The binder covered a stretch of β-strand on the uncharacterized protein At5g48480 from Arabidopsis thaliana, together with the edge of a helix and a neighboring loop. The strand presented isoleucine, glutamate and histidine side chains along with accessible backbone groups, while the loop offered a nonpolar patch of leucine and proline.

Target sequence: AQEDVTAVATNGAGPVETHLVFTEFKQMLLVEAQKVGDAVTFYKSAFGAIESGHSLYPKRKLDQELPHVLSSELNLAGSSFVVCDVSSLPGFSTAKSEGSGVTFLLGTKDAEAAVAKAVDAGAVKVEVTEAEVELGFKGKVTDPFGVTWIFAEKKTVITDENKEV

Starting design, a helical minibinder of 73 residues: MSEAELELIQKKRLLEQYKYLYNYAKDALPDYKISFKQNGATEEILAEAEQTKKDIEELKEEIEELEEEIANQ

This is the structural model for those sequences.
């Protein structure tokens, strides 16, 4: 069906316009069956993530199957992402099974320390290339769930006399 | 292996899973107390933990009954 937005022209502050509004934008990381709890533990340990919500499945009293954590929403450095059990999502794949073209970037003052902490929590260090260093990437790891994380340090590369008035 | 013995194995697995979920909720609770978005979420997590604890106690009783049944076979 077609929707025509024909009522717009006469109303600066008048009648309400119909708008498509998105209320949030966040990533959903898919992990292997039964691994959401392990992932939450890793992201809390490695990056200081804080959980803001989770879901269990199946719900109690309706099913005799083993309940598990279906998903968890994590807050990290002012943003959020969701870790979700892939077994409940037909047609989806985990990050481990192929590259997605999407990578997370964390800003830090000390990328070397960030890599070390992530490795202590279970990640594997990956070498950064010269091109990546030119982008400001100072550290890179792949976590146990197949997700790549890049640590960037801000450089004071060049500052004009900040006379911009 | 008898039907009662299979049921006991399943209930013990379920008990361990409920213990895990109880601890998960308890360990997550501090996160909700520091979140700006905790409208009702802390209450929901507390209710989740309380219900899981009740389910654990019920399941322990069921397991004890099954163990007695098996012992009398």
């Amino acid at each position: 069906a077609q929707e025509d937005v024909t009522a717009v022209a006469t109303n600066g502050a008048g009648p309400v316009e119909t708008h498509l509004v998105f209320t949030e934008f966040k990533q959903m990381l898919l992990v292997e069956a039964q691994k959401v709890g392990d992932a939450v533990t890793f992201y809390k340990s490695a990056f200081g993530a804080i959980e803001s919500g989770h879901s269990l499945y199946p719900k109690r009293k309706l099913d005799q199957e083993l309940p598990h954590v279906l998903s968890s929403e994590l807050n990290l450095a002012g943003s959020s992402f969701v870790v979700c059990d892939v077994s409940s999502l037909p047609g989806f794949s985990t990050a481990k099974s192929e590259g997605s073209g999407v990578t997370f970037l964390l800003g830090t003052k000390d990328a070397e320390a960030a890599v070390a902490k992530a490795v202590d929590a279970g990640a594997v260090k990956v070498e950064v290339t010269e091109a990546e260093v030119e982008l400001g990437f100072k550290g890179k790891v792949t976590d146990p769930f197949g997700v790549t994380w890049i640590f960037a340090e801000k450089k004071t590369v060049i500052t004009d006399e900040n006379k911009e008035v | 292996m008898s039907e009662a013995e299979l049921e006991l194995i399943q209930k013990k697995r379920l008990l361990e899973q409920y213990k895990y979920l109880y601890n998960y909720a308890k360990d997550a609770l501090p996160d909700y107390k520091i979140s700006f978005k905790q409208n009702g979420a802390t209450e929901e997590i507390l209710a989740e933990a309380e219900q899981t604890k009740k389910d654990i106690e019920e399941l322990k009783e069921e397991i004890e009954e099954l163990e007695e049944e098996i012992a009398n076979q």

The binder's first helix made most of the initial contacts. Its L14, Q17, Y18 and L21 gathered around target P67 in the loop, and its Y24, D31, Y32 and I34 followed the target strand from I50 to H54. All structures and binding outcomes described here were computed predictions, not experimental measurements. Each variant was compared with the template, the best design up to that point.

## Variant 1: A28S and E62W

The pair A28S, in the first helix, and E62W, in the second, was favored by the calculation. Binder A28 had only grazed target E51, whereas serine hydrogen-bonded to target E51 and H54, a good use of a small hydroxyl beside polar side chains. Binder E62 had lacked a steady partner, but tryptophan lay against target loop residues P58 and K59. The binder shifted and lost some hydrogen bonds from its Y32 and E48. Neither mutation could be credited alone, and both entered the template.

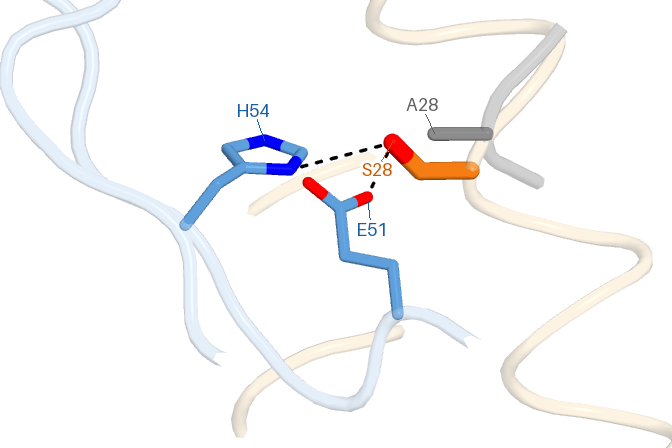
A28S beside target E51 and H54, with the old side chain in gray, the new one in orange and target residues in blue. Throughout, dashed lines are the polar contacts of just the one model drawn; a bond that most other predictions lack is treated as absent in the text.

## Variant 2: S35A and N39H

Combining S35A and N39H in the first helix left the prediction essentially unchanged. Binder position 35 only brushed the target as either serine or alanine, and binder H39 scarcely reached target N75. Such marginal contacts may explain the indifference, and the template was kept.

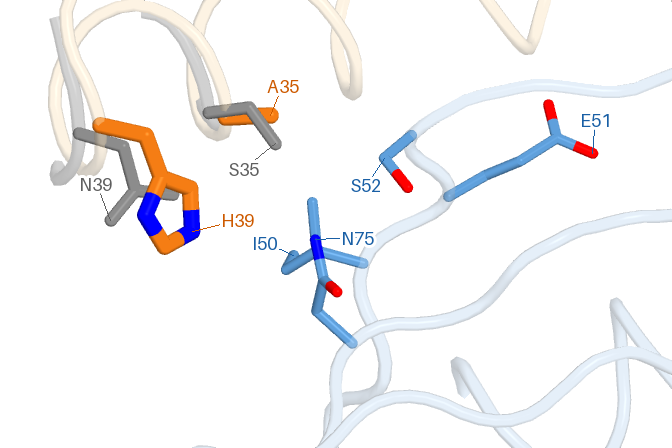
S35A and N39H with target I50, E51, S52 and N75, the old binder overlaid on the new pose.

## Variant 3: Q17L

Q17L, in the first helix, came out behind in the prediction. Glutamine had both rested on target P67 and hydrogen-bonded to its backbone. Leucine touched target L66 and P67, but its side chain cannot form that bond. The added nonpolar contact apparently did not repay the loss, and binder Q17 stayed.

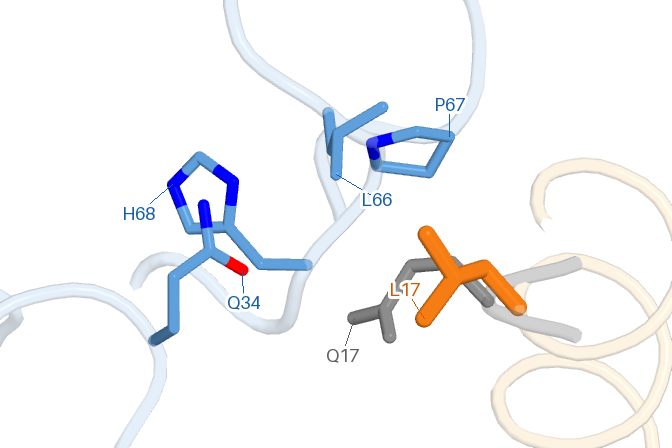
Q17L with target Q34, L66, P67 and H68.

## Variant 4: Y18W and Y24S

With Y18W and Y24S in the first helix, the modelled interface deteriorated sharply. Binder Y18 had leaned on target P67, while binder Y24 had spanned target G37, V40, E51, H54 and V69 and hydrogen-bonded to E51. The variant could not be placed reliably on the target and was dropped. Serine is probably too short to replace Y24, although the bulkier W18 may also have interfered.

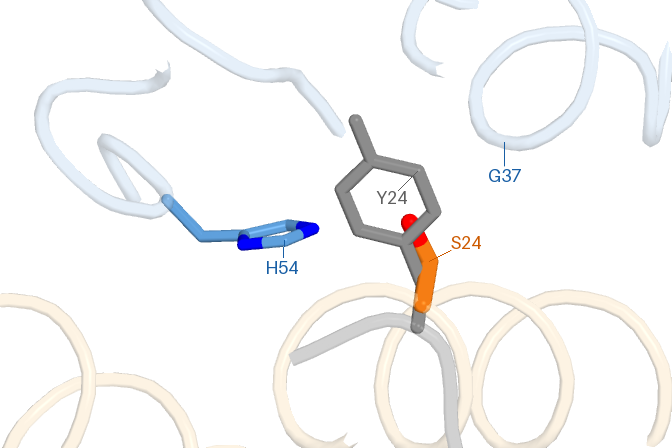
Y24S with target G37 and H54, the old binder overlaid on the new pose.

## Variant 5: E7L and W62D

The calculation strongly disfavored E7L, early in the first helix, combined with W62D. Binder E7 had touched target L62, and binder W62 had covered target P58 and K59. Neither replacement held a steady contact. The binder moved, and its S28 lost the hydrogen bond to target H54, suggesting that changes at the loop could unsettle the strand contacts. Neither mutation was retained.

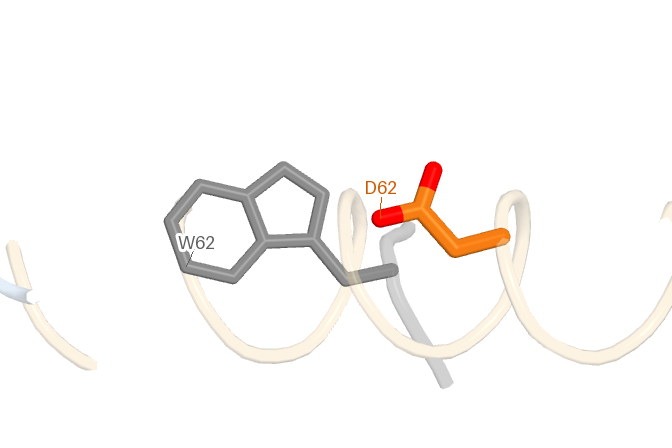
W62D, the old binder overlaid on the new pose, with no target residue near enough to draw.

## Variant 6: Q17T and I45Y

Q17T with I45Y, in the second helix, was computed to be slightly unfavorable. The shorter threonine still touched target P67 but, like leucine earlier, made no hydrogen bond to its backbone. Tyrosine gave up the contact that binder I45 had made with target S52. Either loss could have mattered, and the template stood.

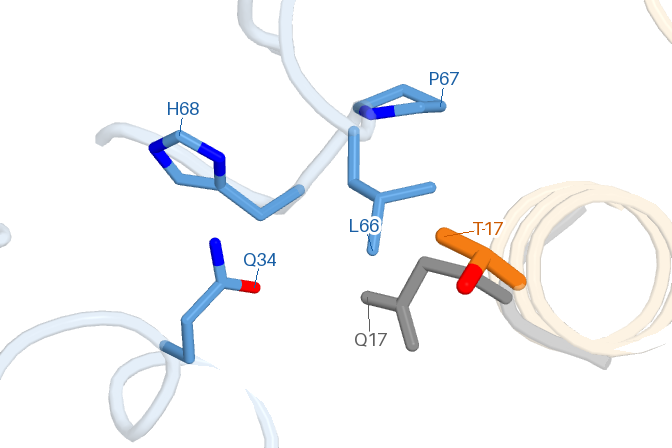
Q17T with target Q34, L66, P67 and H68.

## Variant 7: E48N

The modelled interface improved slightly with E48N in the second helix. Glutamate had simply rested against target G53. Asparagine preserved that contact and added a hydrogen bond to the backbone of target S52. An amide can donate hydrogen bonds where a carboxylate cannot, which plausibly suited this strand. N48 joined the template.

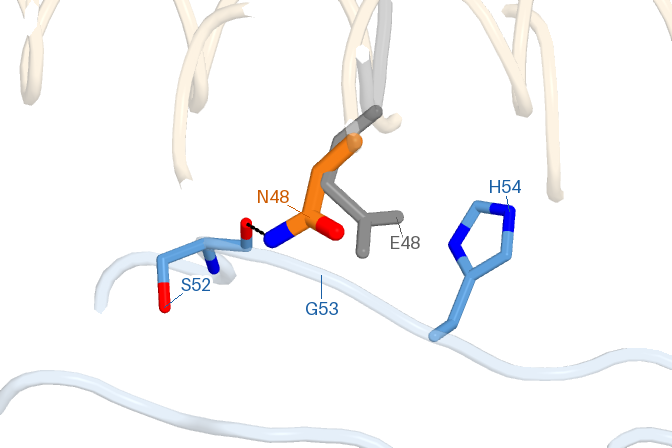
E48N with target S52, G53 and H54.

## Variant 8: E7L and Y32N

E7L and Y32N, both in the first helix, together came out far behind in the prediction. The ring of binder Y32 had lain along target E51, S52 and G53, and the residue had hydrogen-bonded to target H54. Binder E7 had touched target L62. No dependable arrangement of the complex emerged, and the variant was discarded. Loss of the ring was a plausible cause, but E7L had also been present in the strongly disfavored variant 5.

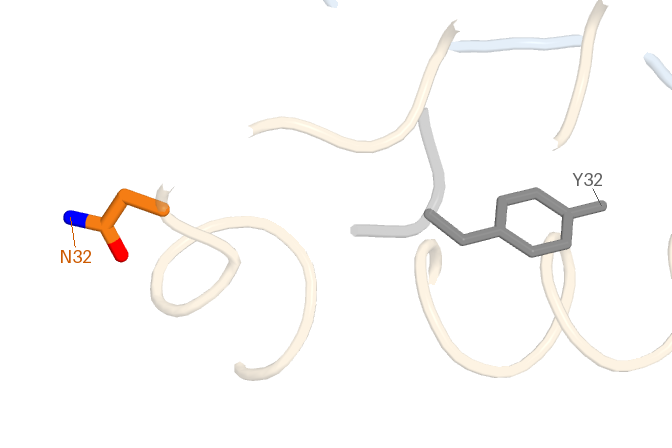
Y32N, the old binder overlaid on the new pose, with no target residue within drawing range.

## Variant 9: A25S and S35A

A25S and S35A in the first helix were expected to enhance affinity slightly. Binder A25 had only skimmed target H54 and L56, whereas serine hydrogen-bonded to H54. Binder A35 settled against target S52. Elsewhere, binder Y32 gained a bond to the backbone of target H54, while binder T52 lost its hold on that residue. The neutral result of variant 2 hinted that S25 mattered more, though it was never tested alone. Both mutations were carried forward.

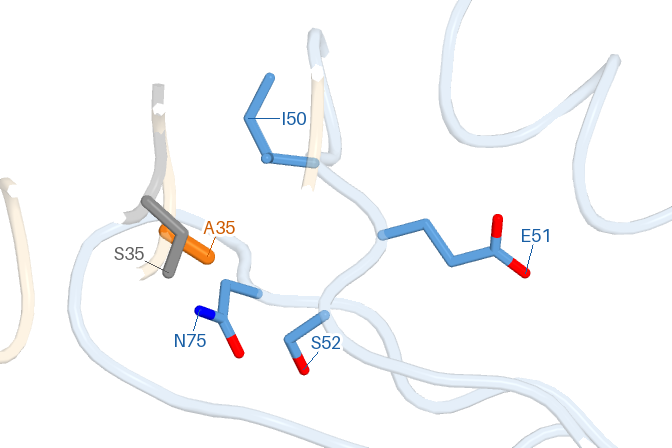
S35A with target I50, E51, S52 and N75.

## Variant 10: L14I and W62D

Pairing L14I in the first helix with W62D was computed to be highly unfavorable. Isoleucine kept the contact with target P67 and added target Q64. Aspartate exchanged tryptophan's packing, by then against target R60, for a salt bridge with target K61. However, the binder shifted, and its S28 lost the bonds to target E51 and H54. The resemblance to variant 5 suggested that the large ring helped hold the binder in position. The template was retained.

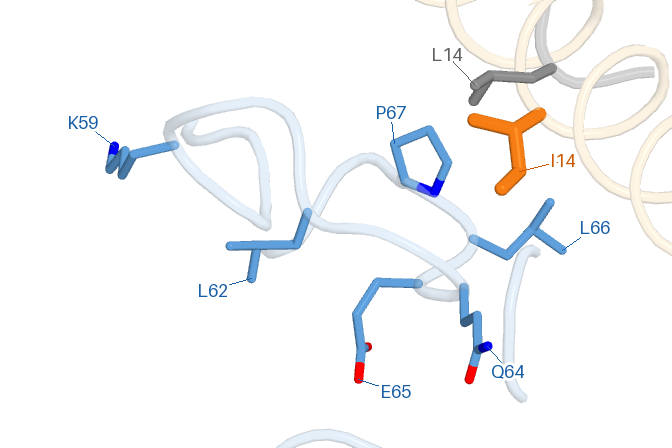
L14I with target K59, L62, Q64, E65, L66 and P67.

## Variant 11: N48Q

N48Q was neither favored nor disfavored by the calculation. The longer amide still touched target G53, and its backbone hydrogen bond moved from target S52 to H54. Either amide therefore seemed able to serve the strand, and binder N48 remained.

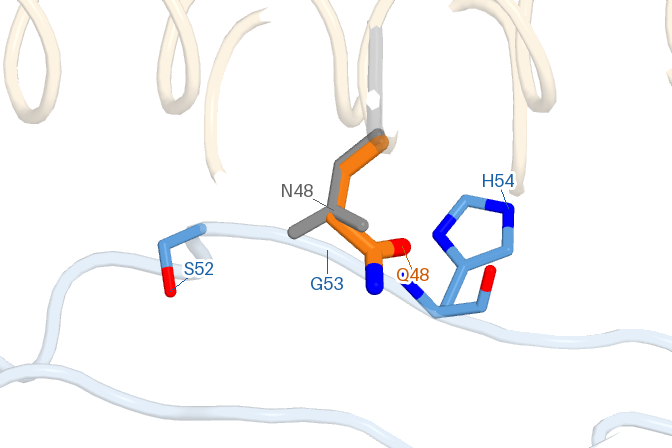
N48Q with target S52, G53 and H54, the old binder overlaid on the new pose.

## Variant 12: Q10E and A47E

Q10E in the first helix and A47E in the second came out level with the template in the prediction. Binder Q10 had hardly reached target L62, binder A47 had no stable partner, and neither glutamate found one. The new charges apparently lay outside the interface and were not adopted.

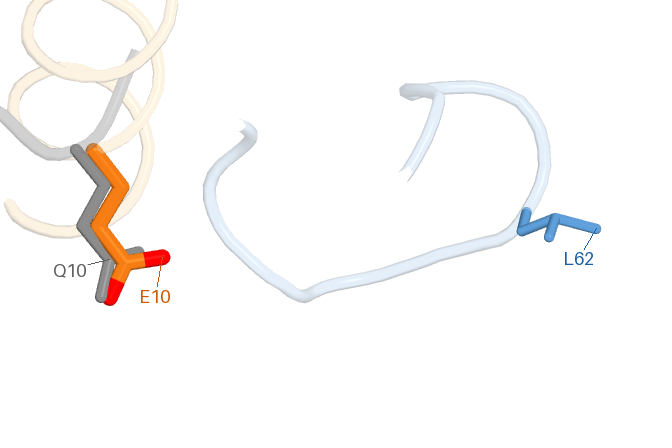
Q10E with target L62.

## Variant 13: L14W

L14W made little difference to predicted affinity. Leucine had contacted target P67, whereas tryptophan also spread over target L62, D63, E65 and L66. The contacts did not explain why this broader coverage brought no gain. Binder L14 was kept.

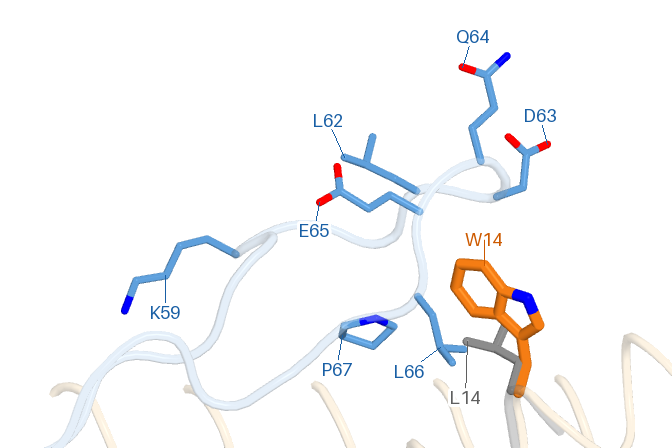
L14W with target K59 and the target loop from L62 to P67.

## Variant 14: Q17R and F36E

The modelled interface held steady with Q17R and F36E in the first helix. Arginine preserved the hydrogen bond to the backbone of target P67, added one to target Q34 and touched target L66. Binder position 36 had no steady contact before or after. Keeping the backbone bond may be why arginine was tolerated, but neither mutation was adopted.

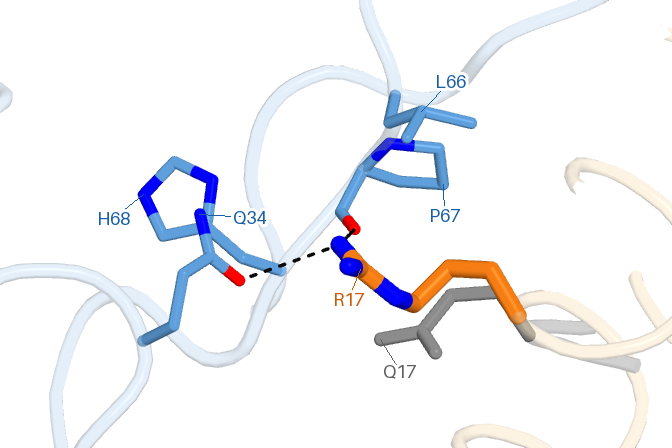
Q17R with target Q34, L66, P67 and H68.

## The final design and the target's preferences

Variant 9 was the best design overall, carrying A25S, A28S, S35A, E48N and E62W. It came out far ahead of the starting design in the prediction, with moderate confidence in its modelled interface.

Final sequence: MSEAELELIQKKRLLEQYKYLYNYSKDSLPDYKIAFKQNGATEEILANAEQTKKDIEELKEWIEELEEEIANQ

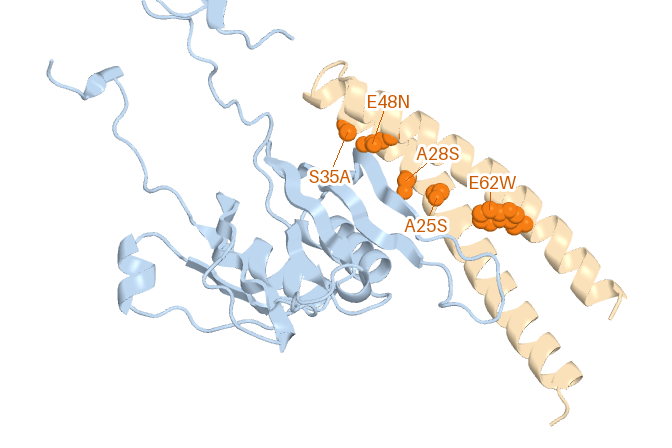
The final complex, with the target in pale blue, the binder in pale orange and side chains that differ from the start as orange spheres.

Along the strand, the predictions favored small hydroxyl side chains at binder positions 25 and 28, facing target H54 and, for position 28, E51. They also favored a neutral amide at binder position 48 that reached the target backbone, and designs retaining binder Y24 and Y32. Binder D31, salt-bridged to target K44, and binder I34, against target I50, completed this region but were never varied.

At the loop, the predictions favored a hydrogen-bond donor at binder position 17 long enough to reach the backbone of target P67, and designs with tryptophan at position 62. Binder L14, Y18 and L21 supplied nonpolar packing around target P67, and extra bulk at position 14 added nothing evident.

The calculations argued against giving up the backbone bond at binder position 17, placing aspartate at 62, or shrinking Y24 or Y32 to small polar residues. The warnings for positions 24, 32 and 62 rested on paired mutations, so their partners Y18W, L14I and especially E7L also remained suspect.